Side-chain swaps in a nanobody against a sigma-70 region 4 protein

A tyrosine on one of the target's helices lies against side chains from all three binding loops of a nanobody, CDR1, CDR2 and CDR3, and also hydrogen-bonds to the nanobody's backbone. The target is an RNA polymerase sigma-70 region 4 domain-containing protein from Bacillota, or possibly one domain of it.

Target sequence: MKTFSMIREDLKNIRYYYSRQKEMTNSARIVGESTILKTIEAYNAAICQASPKLYELYVCMYVENKTQEAAAEEFGYAREHITRLNKQLLRFLQNHLTA

Starting nanobody: EVQLVESGGGVVQPGGSLRLSCAASGFYLQFYDMYWYRQAAGIERELIASINYQGIIEYVDSVKGRFTISRDNSENTMYLQMNSLRAEDTGLYYCARLKTAGLVPFGEVSPGYLYWGQGTLVTVSS

Predicted complex (target, then binder):
């Protein structure tokens, strides 16, 4: 079972991956990508089981690379609520990612 | 910026086939509910097929068995394979993306909650 620290690091790497794809060529061939692609596949499988709100938060923050402030504005929530939702997302991922 | 560009429309005889494409940019198509609509002259846009973010596919009865929706995540493109075309299939075909995440039953999506492409014309005539 992954710790919150390990999940945060995975999410950071996922966020970086998607941000690089927006700014790089459309080539899917990047040296060293196979490890991150397996991580992304596992997270995508887990997140598809999440509530719509947690799914939307995941896509907004880690695929679309938006800040918590931007997510709060988009969803019409206070920033503190987004912080609490993100912690719920971490707990969800911890419980649904396989070893 | 969210953009959807349909292509592959044309003129075909009854019984023929066409394959429509919907190229997406500004977002990763695999994470969103995607739809095909069509509009005959003088009629409101009609939902015909969907693929949701979980990969679940739905069709209206009038196209089941004849149309196949699919997507290619590596090309960020959705497709509609249309076989056994009929005159009543004539119309402007749109792809659309749900604006936000959320579970919306098939057939209950309001047009105001969708980003739309510009459409591609399909004409079925002898």
């Amino acid at each position: 079972m992954k710790t919150f620290s390990m999940i945060r690091e995975d999410l950071k790497n996922i966020r970086y991956y998607y941000s690089r794809q927006k700014e790089m060529t459309n080539s899917a061939r990047i040296v060293g990508e196979s490890t991150i692609l397996k991580t992304i596949e596992a997270y995508n499988a887990a997140i598809c089981q999440a509530s719509p709100k947690l799914y939307e938060l995941y896509v907004c923050m880690y695929v679309e690379n938006k800040t918590q402030e931007a997510a709060a504005e988009e969803f019409g929530y206070a920033r503190e609520h987004i912080t609490r939702l993100n912690k719920q997302l971490l707990r969800f991922l911890q419980n649904h990612l396989t070893a | 910026e969210v953009q959807l560009v349909e292509s592959g429309g044309g003129v075909v005889q009854p019984g023929g086939s066409l394959r429509l494409s919907c190229a997406a940019s500004g977002f990763y198509l695999q994470f969103y509910d995607m739809y095909w609509y069509r509009q005959a002259a003088g009629i409101e846009r009609e939902l015909i097929a969907s693929i949701n973010y979980q990969g679940i596919i739905e069709y209206v009865d009038s196209v089941k068995g004849r149309f196949t929706i699919s997507r290619d995540n590596s090309e960020n493109t959705m497709y509609l394979q249309m076989n056994s075309l009929r005159a009543e299939d004539t119309g402007l075909y749109y792809c659309a993306r749900l604006k936000t995440a959320g579970l919306v039953p098939f057939g209950e999506v309001s047009p105001g909650y969708l980003y739309w492409g510009q459409g591609t014309l399909v004409t079925v005539s002898s």

That tyrosine is target Y55, and the binder meets it with F31, Y53 and A101. Elsewhere, binder Y28 rests on target Y18 and V63, and binder L103 on target P52. Binder Y32 hydrogen-bonds to target E64, and binder Q54 to the backbone of target C48.

Every structure here is computed, and every effect comes from comparing predicted interfaces, with nothing measured. Each design makes a swap in the parent sequence, meaning the best binder so far, and is judged against it.

1. In which direction does the predicted affinity for the target move with Y53V? Prediction: downward. In the parent sequence, this CDR2 tyrosine lies against target C48 and Y55. With valine, the binder cannot be placed reliably. A short, branched side chain probably fails to span the surface that the ring covers, and Y53 stays.

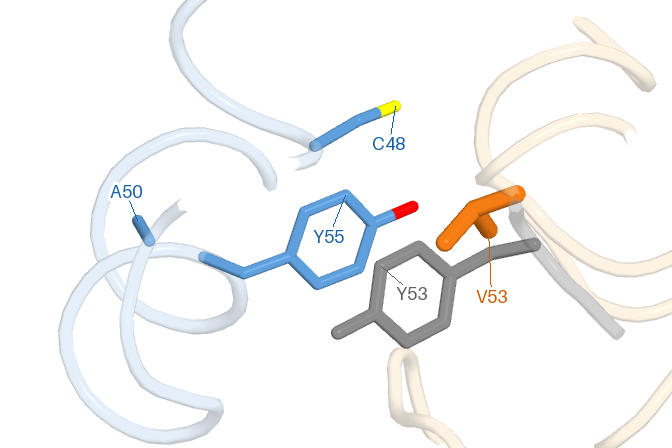
Y53V beside target C48, A50 and Y55, with the old side chain in gray, the new one in orange and target residues in blue. In every panel, a dashed line is a polar contact in that particular model; the text follows the consensus of the predictions, so the two can differ.

2. How does D33I affect the computed thermodynamic favorability of binding? Prediction: it goes up. Neither aspartate nor isoleucine keeps a steady contact with the target from this CDR1 position, so the contacts do not explain the gain. Removing a charge near the interface, or changing how the loop sits, might help indirectly. D33I joins the parent sequence.

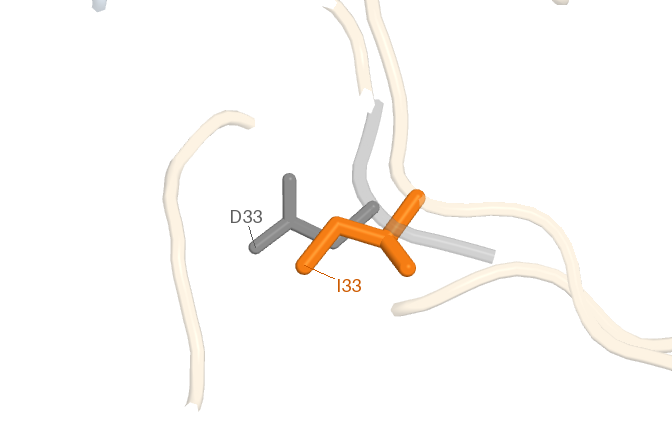
D33I in the binder, with no target residue near enough to draw.

3. Should we expect tighter or looser binding after A101P? Prediction: much looser. The CDR3 alanine nestles against target Y55 and V59, whereas the proline design has no dependable pose. Proline restricts the backbone and removes its amide hydrogen, which may deny the loop the shape it needs against this helix. The alanine is kept.

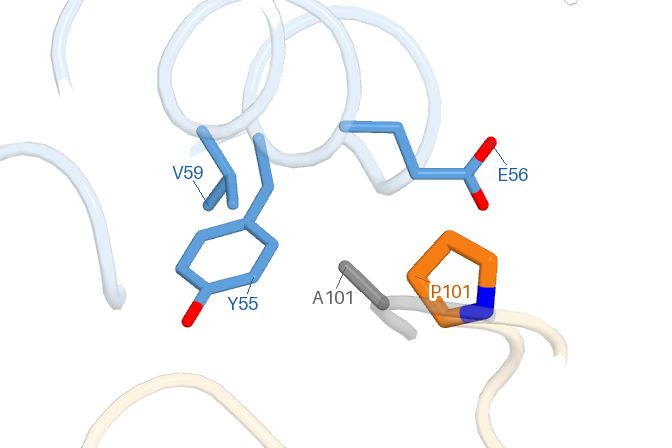
A101P laid onto the parent's pose, with target Y55, E56 and V59.

4. Is the nanobody expected to bind the target better with F31V? Prediction: no, far worse. In CDR1, F31 sets its ring among target Y18, N44, V59 and V63, while its backbone hydrogen-bonds to target Y55. No convincing complex emerges with valine. Both side chains are hydrophobic, so the likely problem is too little bulk for this largely nonpolar patch. The swap is dropped.

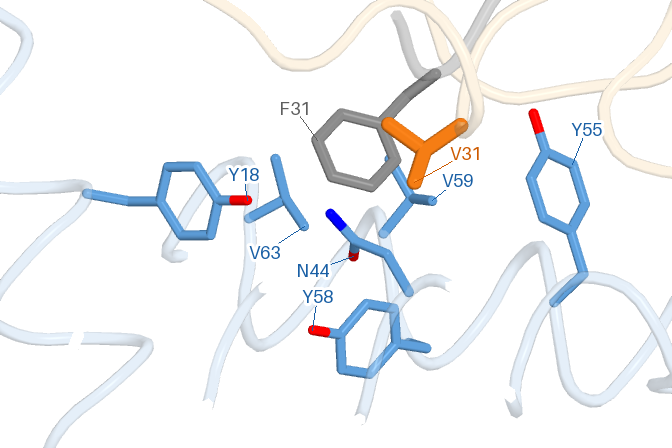
F31V among target Y18, N44, Y55, Y58, V59 and V63.

5. True or false: Y28T makes the nanobody a weaker predicted binder. Prediction: true, it becomes much weaker. This CDR1 tyrosine covers target Y18, Q21, K22 and V63 and hydrogen-bonds to the backbone of that Y18. Threonine only grazes target Y18 and Q21. Binder F31 gains contact with target Y55, but binder Q54 loses its hydrogen bond to the backbone of target C48. A small polar residue seems a poor substitute for the broad ring, and the parent sequence stands.

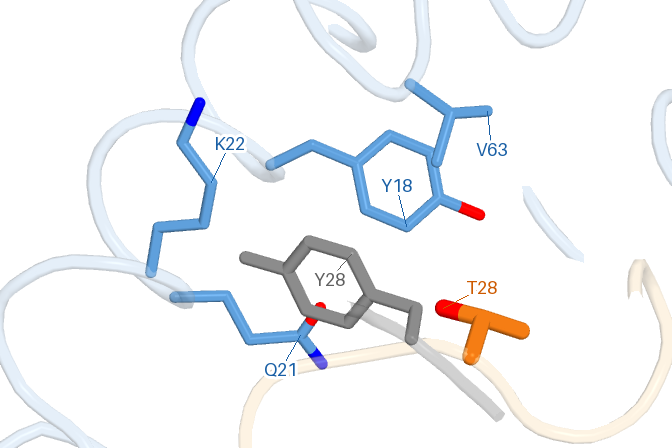
Y28T with target Y18, Q21, K22 and V63.

6. True or false: Y32L would cost the nanobody some of its modelled binding. Prediction: true, a great deal is lost. Y32, also in CDR1, leans on target V59 and hydrogen-bonds to target E64. With leucine, the binder's placement becomes uncertain. Leucine offers nonpolar surface but has neither a ring nor a hydroxyl to donate to a carboxylate, and either absence could matter. Y32 remains.

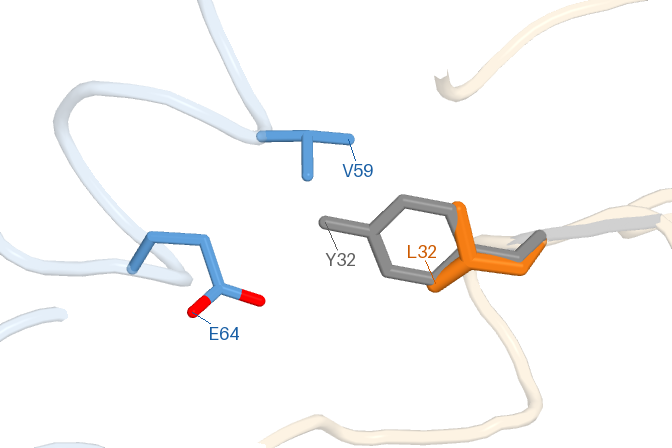
Y32L superimposed on the parent's pose, with target V59 and E64.

7. Which way does the predicted affinity go with Y32G? Prediction: sharply downward. Glycine removes the whole side chain that reaches target V59 and E64, and again there is no trustworthy pose. Extra loop flexibility may contribute, but leucine also fares badly, so the simpler inference is that the tyrosine's own interactions matter. The parent sequence is unchanged.

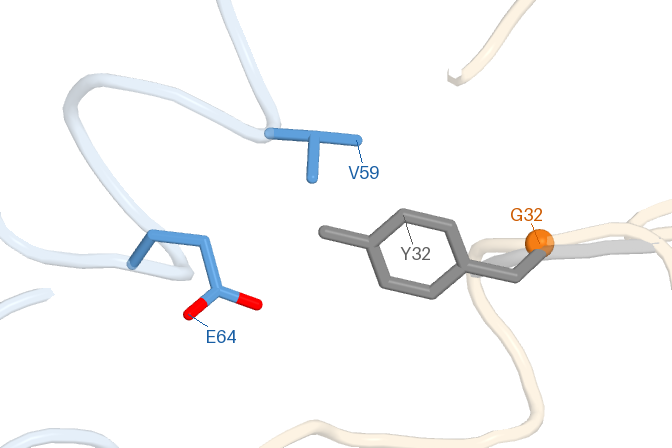
Y32G laid onto the parent's pose, with target V59 and E64.

8. What does F31Y do to the computed favorability of binding? Prediction: it goes down. Phenylalanine sits among target Y18, N44, V59 and V63, but the tyrosine design adopts a different pose, in which its ring merely brushes target Y17, Q21, I30 and L37. The only chemical addition is a hydroxyl, which suggests that the original site lacks the room or a partner for it. F31 is retained.

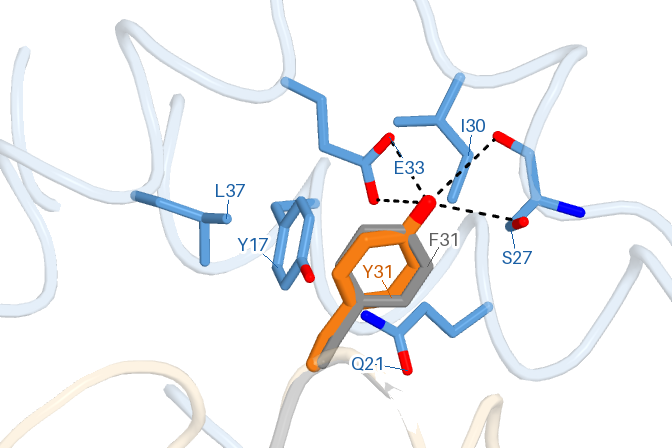
F31Y with the parent binder laid onto the new pose, showing target Y17, Q21, S27, I30, E33 and L37.

9. Is modelled binding tighter or looser after Y28L? Prediction: neither, really. Leucine keeps contact with target Y18 but gives up the hydrogen bond to its backbone, along with the packing against target Q21, K22 and V63. Set beside the threonine result, this suggests that solid hydrophobic contact with target Y18 supplies much of the position's value. With no gain, the swap is not carried forward.

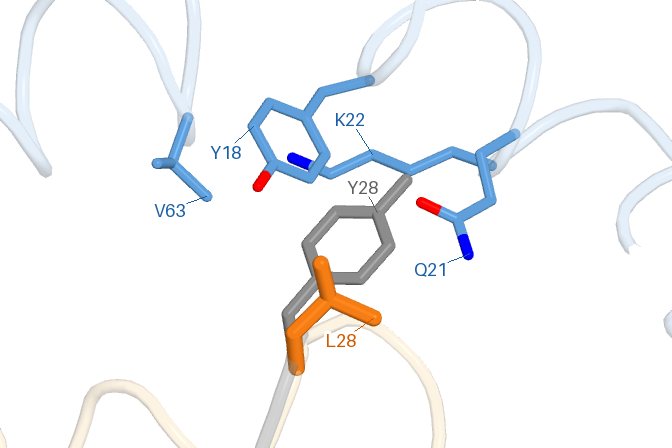
Y28L beside target Y18, Q21, K22 and V63.

10. Does the modelled nanobody bind better with Y28F? Prediction: yes, better. Phenylalanine covers target Y18, Q21, K22 and V63 just as tyrosine does, without the hydrogen bond. A hydroxyl must shed water to enter an interface, and here its bond may not repay that cost. Y28F joins D33I in the parent sequence.

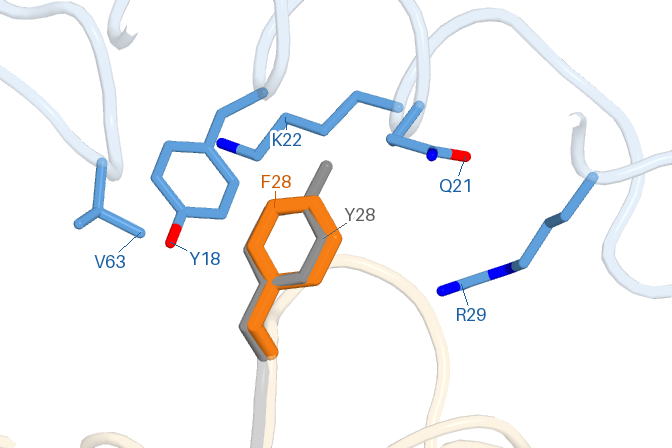
Y28F with target Y18, Q21, K22, R29 and V63.

11. True or false: G102K weakens predicted binding. Prediction: false, binding becomes stronger. The CDR3 glycine hardly reaches target Y55 and E56, while lysine lies against that E56, although binder Y53 loses contact with target C48. A long, positively charged side chain plausibly suits the acidic glutamate, though the modelled contact is packing and does not establish a salt bridge. G102K is carried forward.

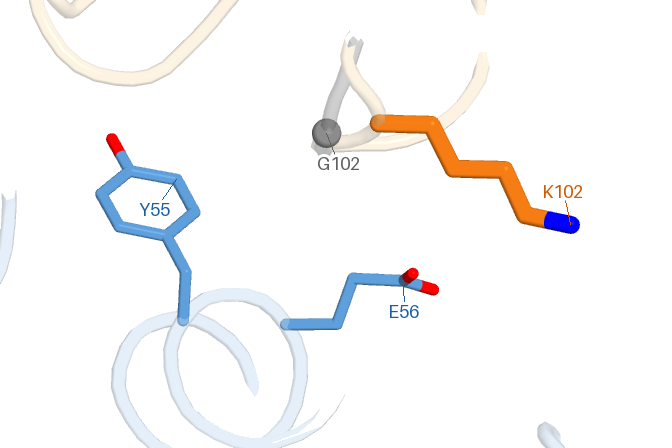
G102K next to target Y55 and E56.

12. True or false: F31E would give up some of the computed binding. Prediction: true, and the loss is large. The ring that lies among target Y18, N44, V59 and V63 gives way to a carboxylate, and the binder finds no reliable placement. Burying a charge against valines is generally costly, and nearby target E64 may add repulsion. The parent sequence keeps F31.

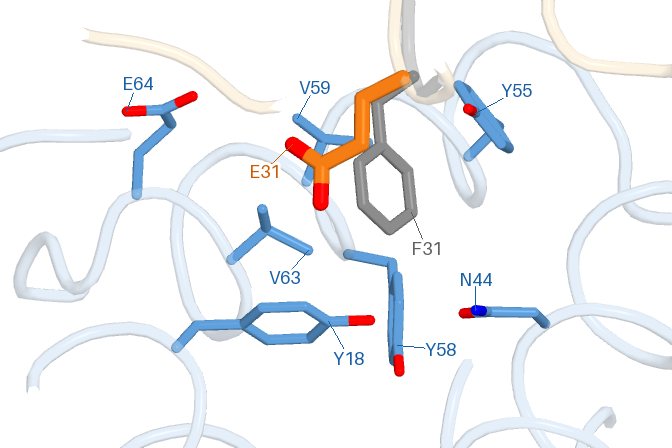
F31E laid onto the parent's pose, with target Y18, N44, Y55, Y58, V59, V63 and E64.

13. Where does the predicted affinity move with Y53K? Prediction: far downward. Lysine still touches target Y55, as the tyrosine does, while binder F28 loses contact with target K22. These modest changes do not fully explain so large a drop. Since valine also does worse here, an aromatic ring may be the better partner for target Y55. The swap is set aside.

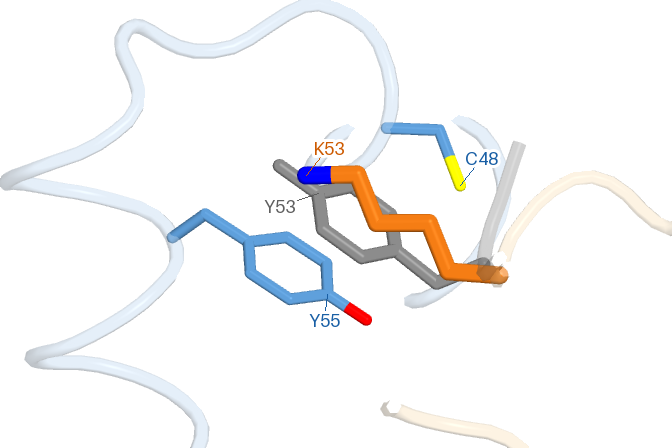
Y53K with target C48 and Y55.

14. How does the computed favorability of binding respond to Q54W? Prediction: it goes down. In the current parent sequence, this CDR2 glutamine only skims target C48. Tryptophan presses against that cysteine and hydrogen-bonds to its backbone, so the contacts alone would suggest a gain and leave the result unexplained. Q54 stays.

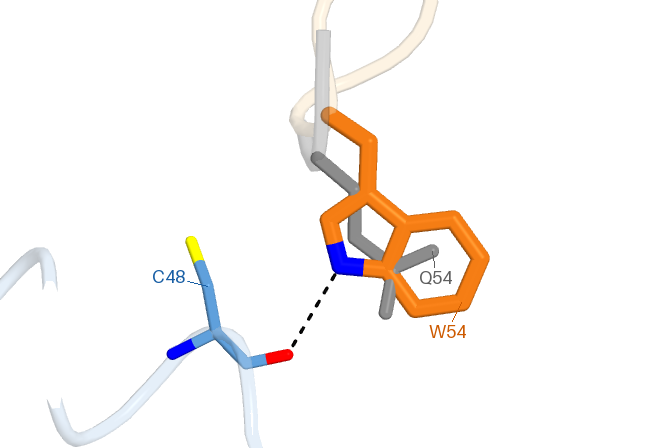
Q54W beside target C48.

15. Tighter or looser predicted binding after A101Y? Prediction: looser. Alanine now rests on target V59 alone. Tyrosine reaches target E56, V59, C60, E74 and F75 and hydrogen-bonds to that E74. Binder F31 also gains contact with target Y55, and binder Y53 with target C48. The added contacts do not account for the decline, though fitting a large ring here may strain CDR3. A101 is kept.

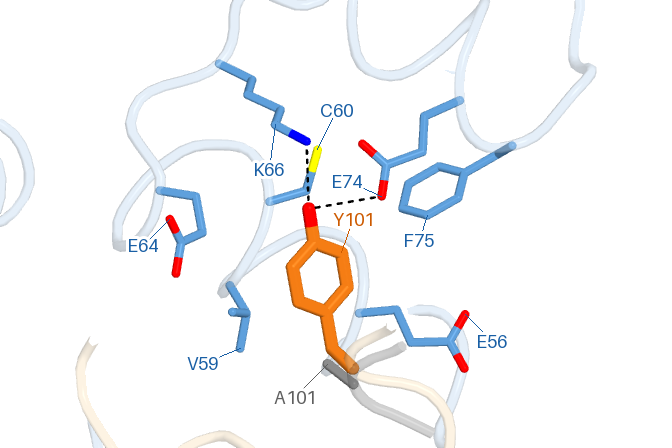
A101Y among target E56, V59, C60, E64, K66, E74 and F75.

16. Should the nanobody bind better with G26I? Prediction: no, worse. Both residues make only glancing contact with target K22, so the interface offers no clear reason. Glycine allows backbone angles that a branched residue resists, and CDR1 may rely on that freedom. The parent sequence holds.

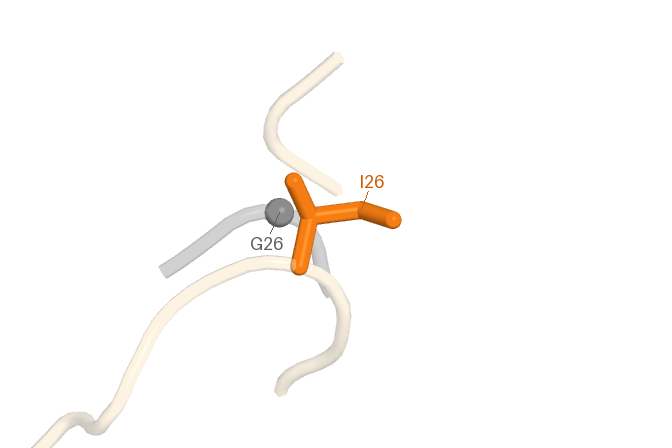
G26I in the binder, with no target residue close enough to show.

17. True or false: F31V, made in the parent sequence that now carries F28 and K102, gives a weaker predicted binder. Prediction: true, it becomes weaker. This time a pose forms, though a shifted one. Valine keeps the backbone hydrogen bond to target Y55 and the contact with target V59, but loses target Y18, N44 and V63. Binder F28 trades target Q21 and K22 for I40, binder Q30 meets target C48, and binder Y32 gains target V59. The drop is milder than in design 4, perhaps because the two intervening swaps together cushion it. F31 stays.

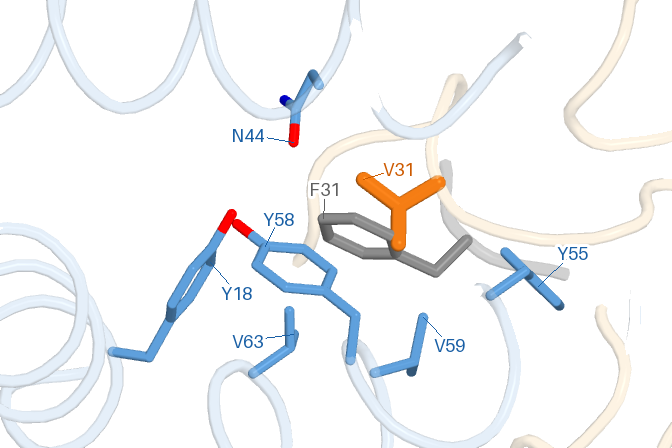
F31V in this parent sequence, with target Y18, N44, Y55, Y58, V59 and V63.

The best design overall is Y28F/D33I/G102K. Its predicted binding is far better than that of the starting nanobody, and its interface is modelled with moderate confidence.

Final sequence: EVQLVESGGGVVQPGGSLRLSCAASGFFLQFYIMYWYRQAAGIERELIASINYQGIIEYVDSVKGRFTISRDNSENTMYLQMNSLRAEDTGLYYCARLKTAKLVPFGEVSPGYLYWGQGTLVTVSS

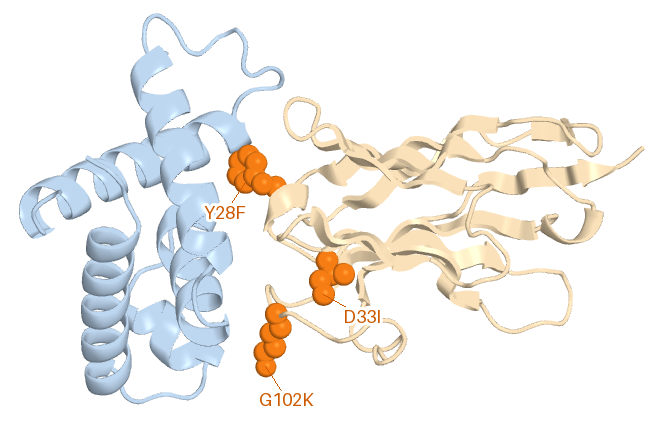
The whole final complex, with the target in pale blue, the binder in pale orange and side chains that differ from the start as orange spheres.

What, then, does this target want from a binder? The predictions favor aromatic side chains laid against its helices. In CDR1, that means phenylalanine at 31 for target Y18, N44, V59 and V63, phenylalanine at 28 for target Y18, Q21, K22 and V63, and tyrosine at 32 to hydrogen-bond with target E64. In CDR2, tyrosine at 53 partners target Y55. In CDR3, a small alanine at 101 fits against target V59, and lysine at 102 meets target E56. Isoleucine at binder position 33 and glycine at 26 are also favored, for reasons the contacts do not reveal.

The predictions argue against shrinking binder F31 or giving it a hydroxyl or a negative charge, against threonine at 28, against removing the tyrosines at 32 and 53, and against proline at 101. They also disfavor bulky rings at 54 and 101, where the binder touches more of the target and yet is expected to bind less well.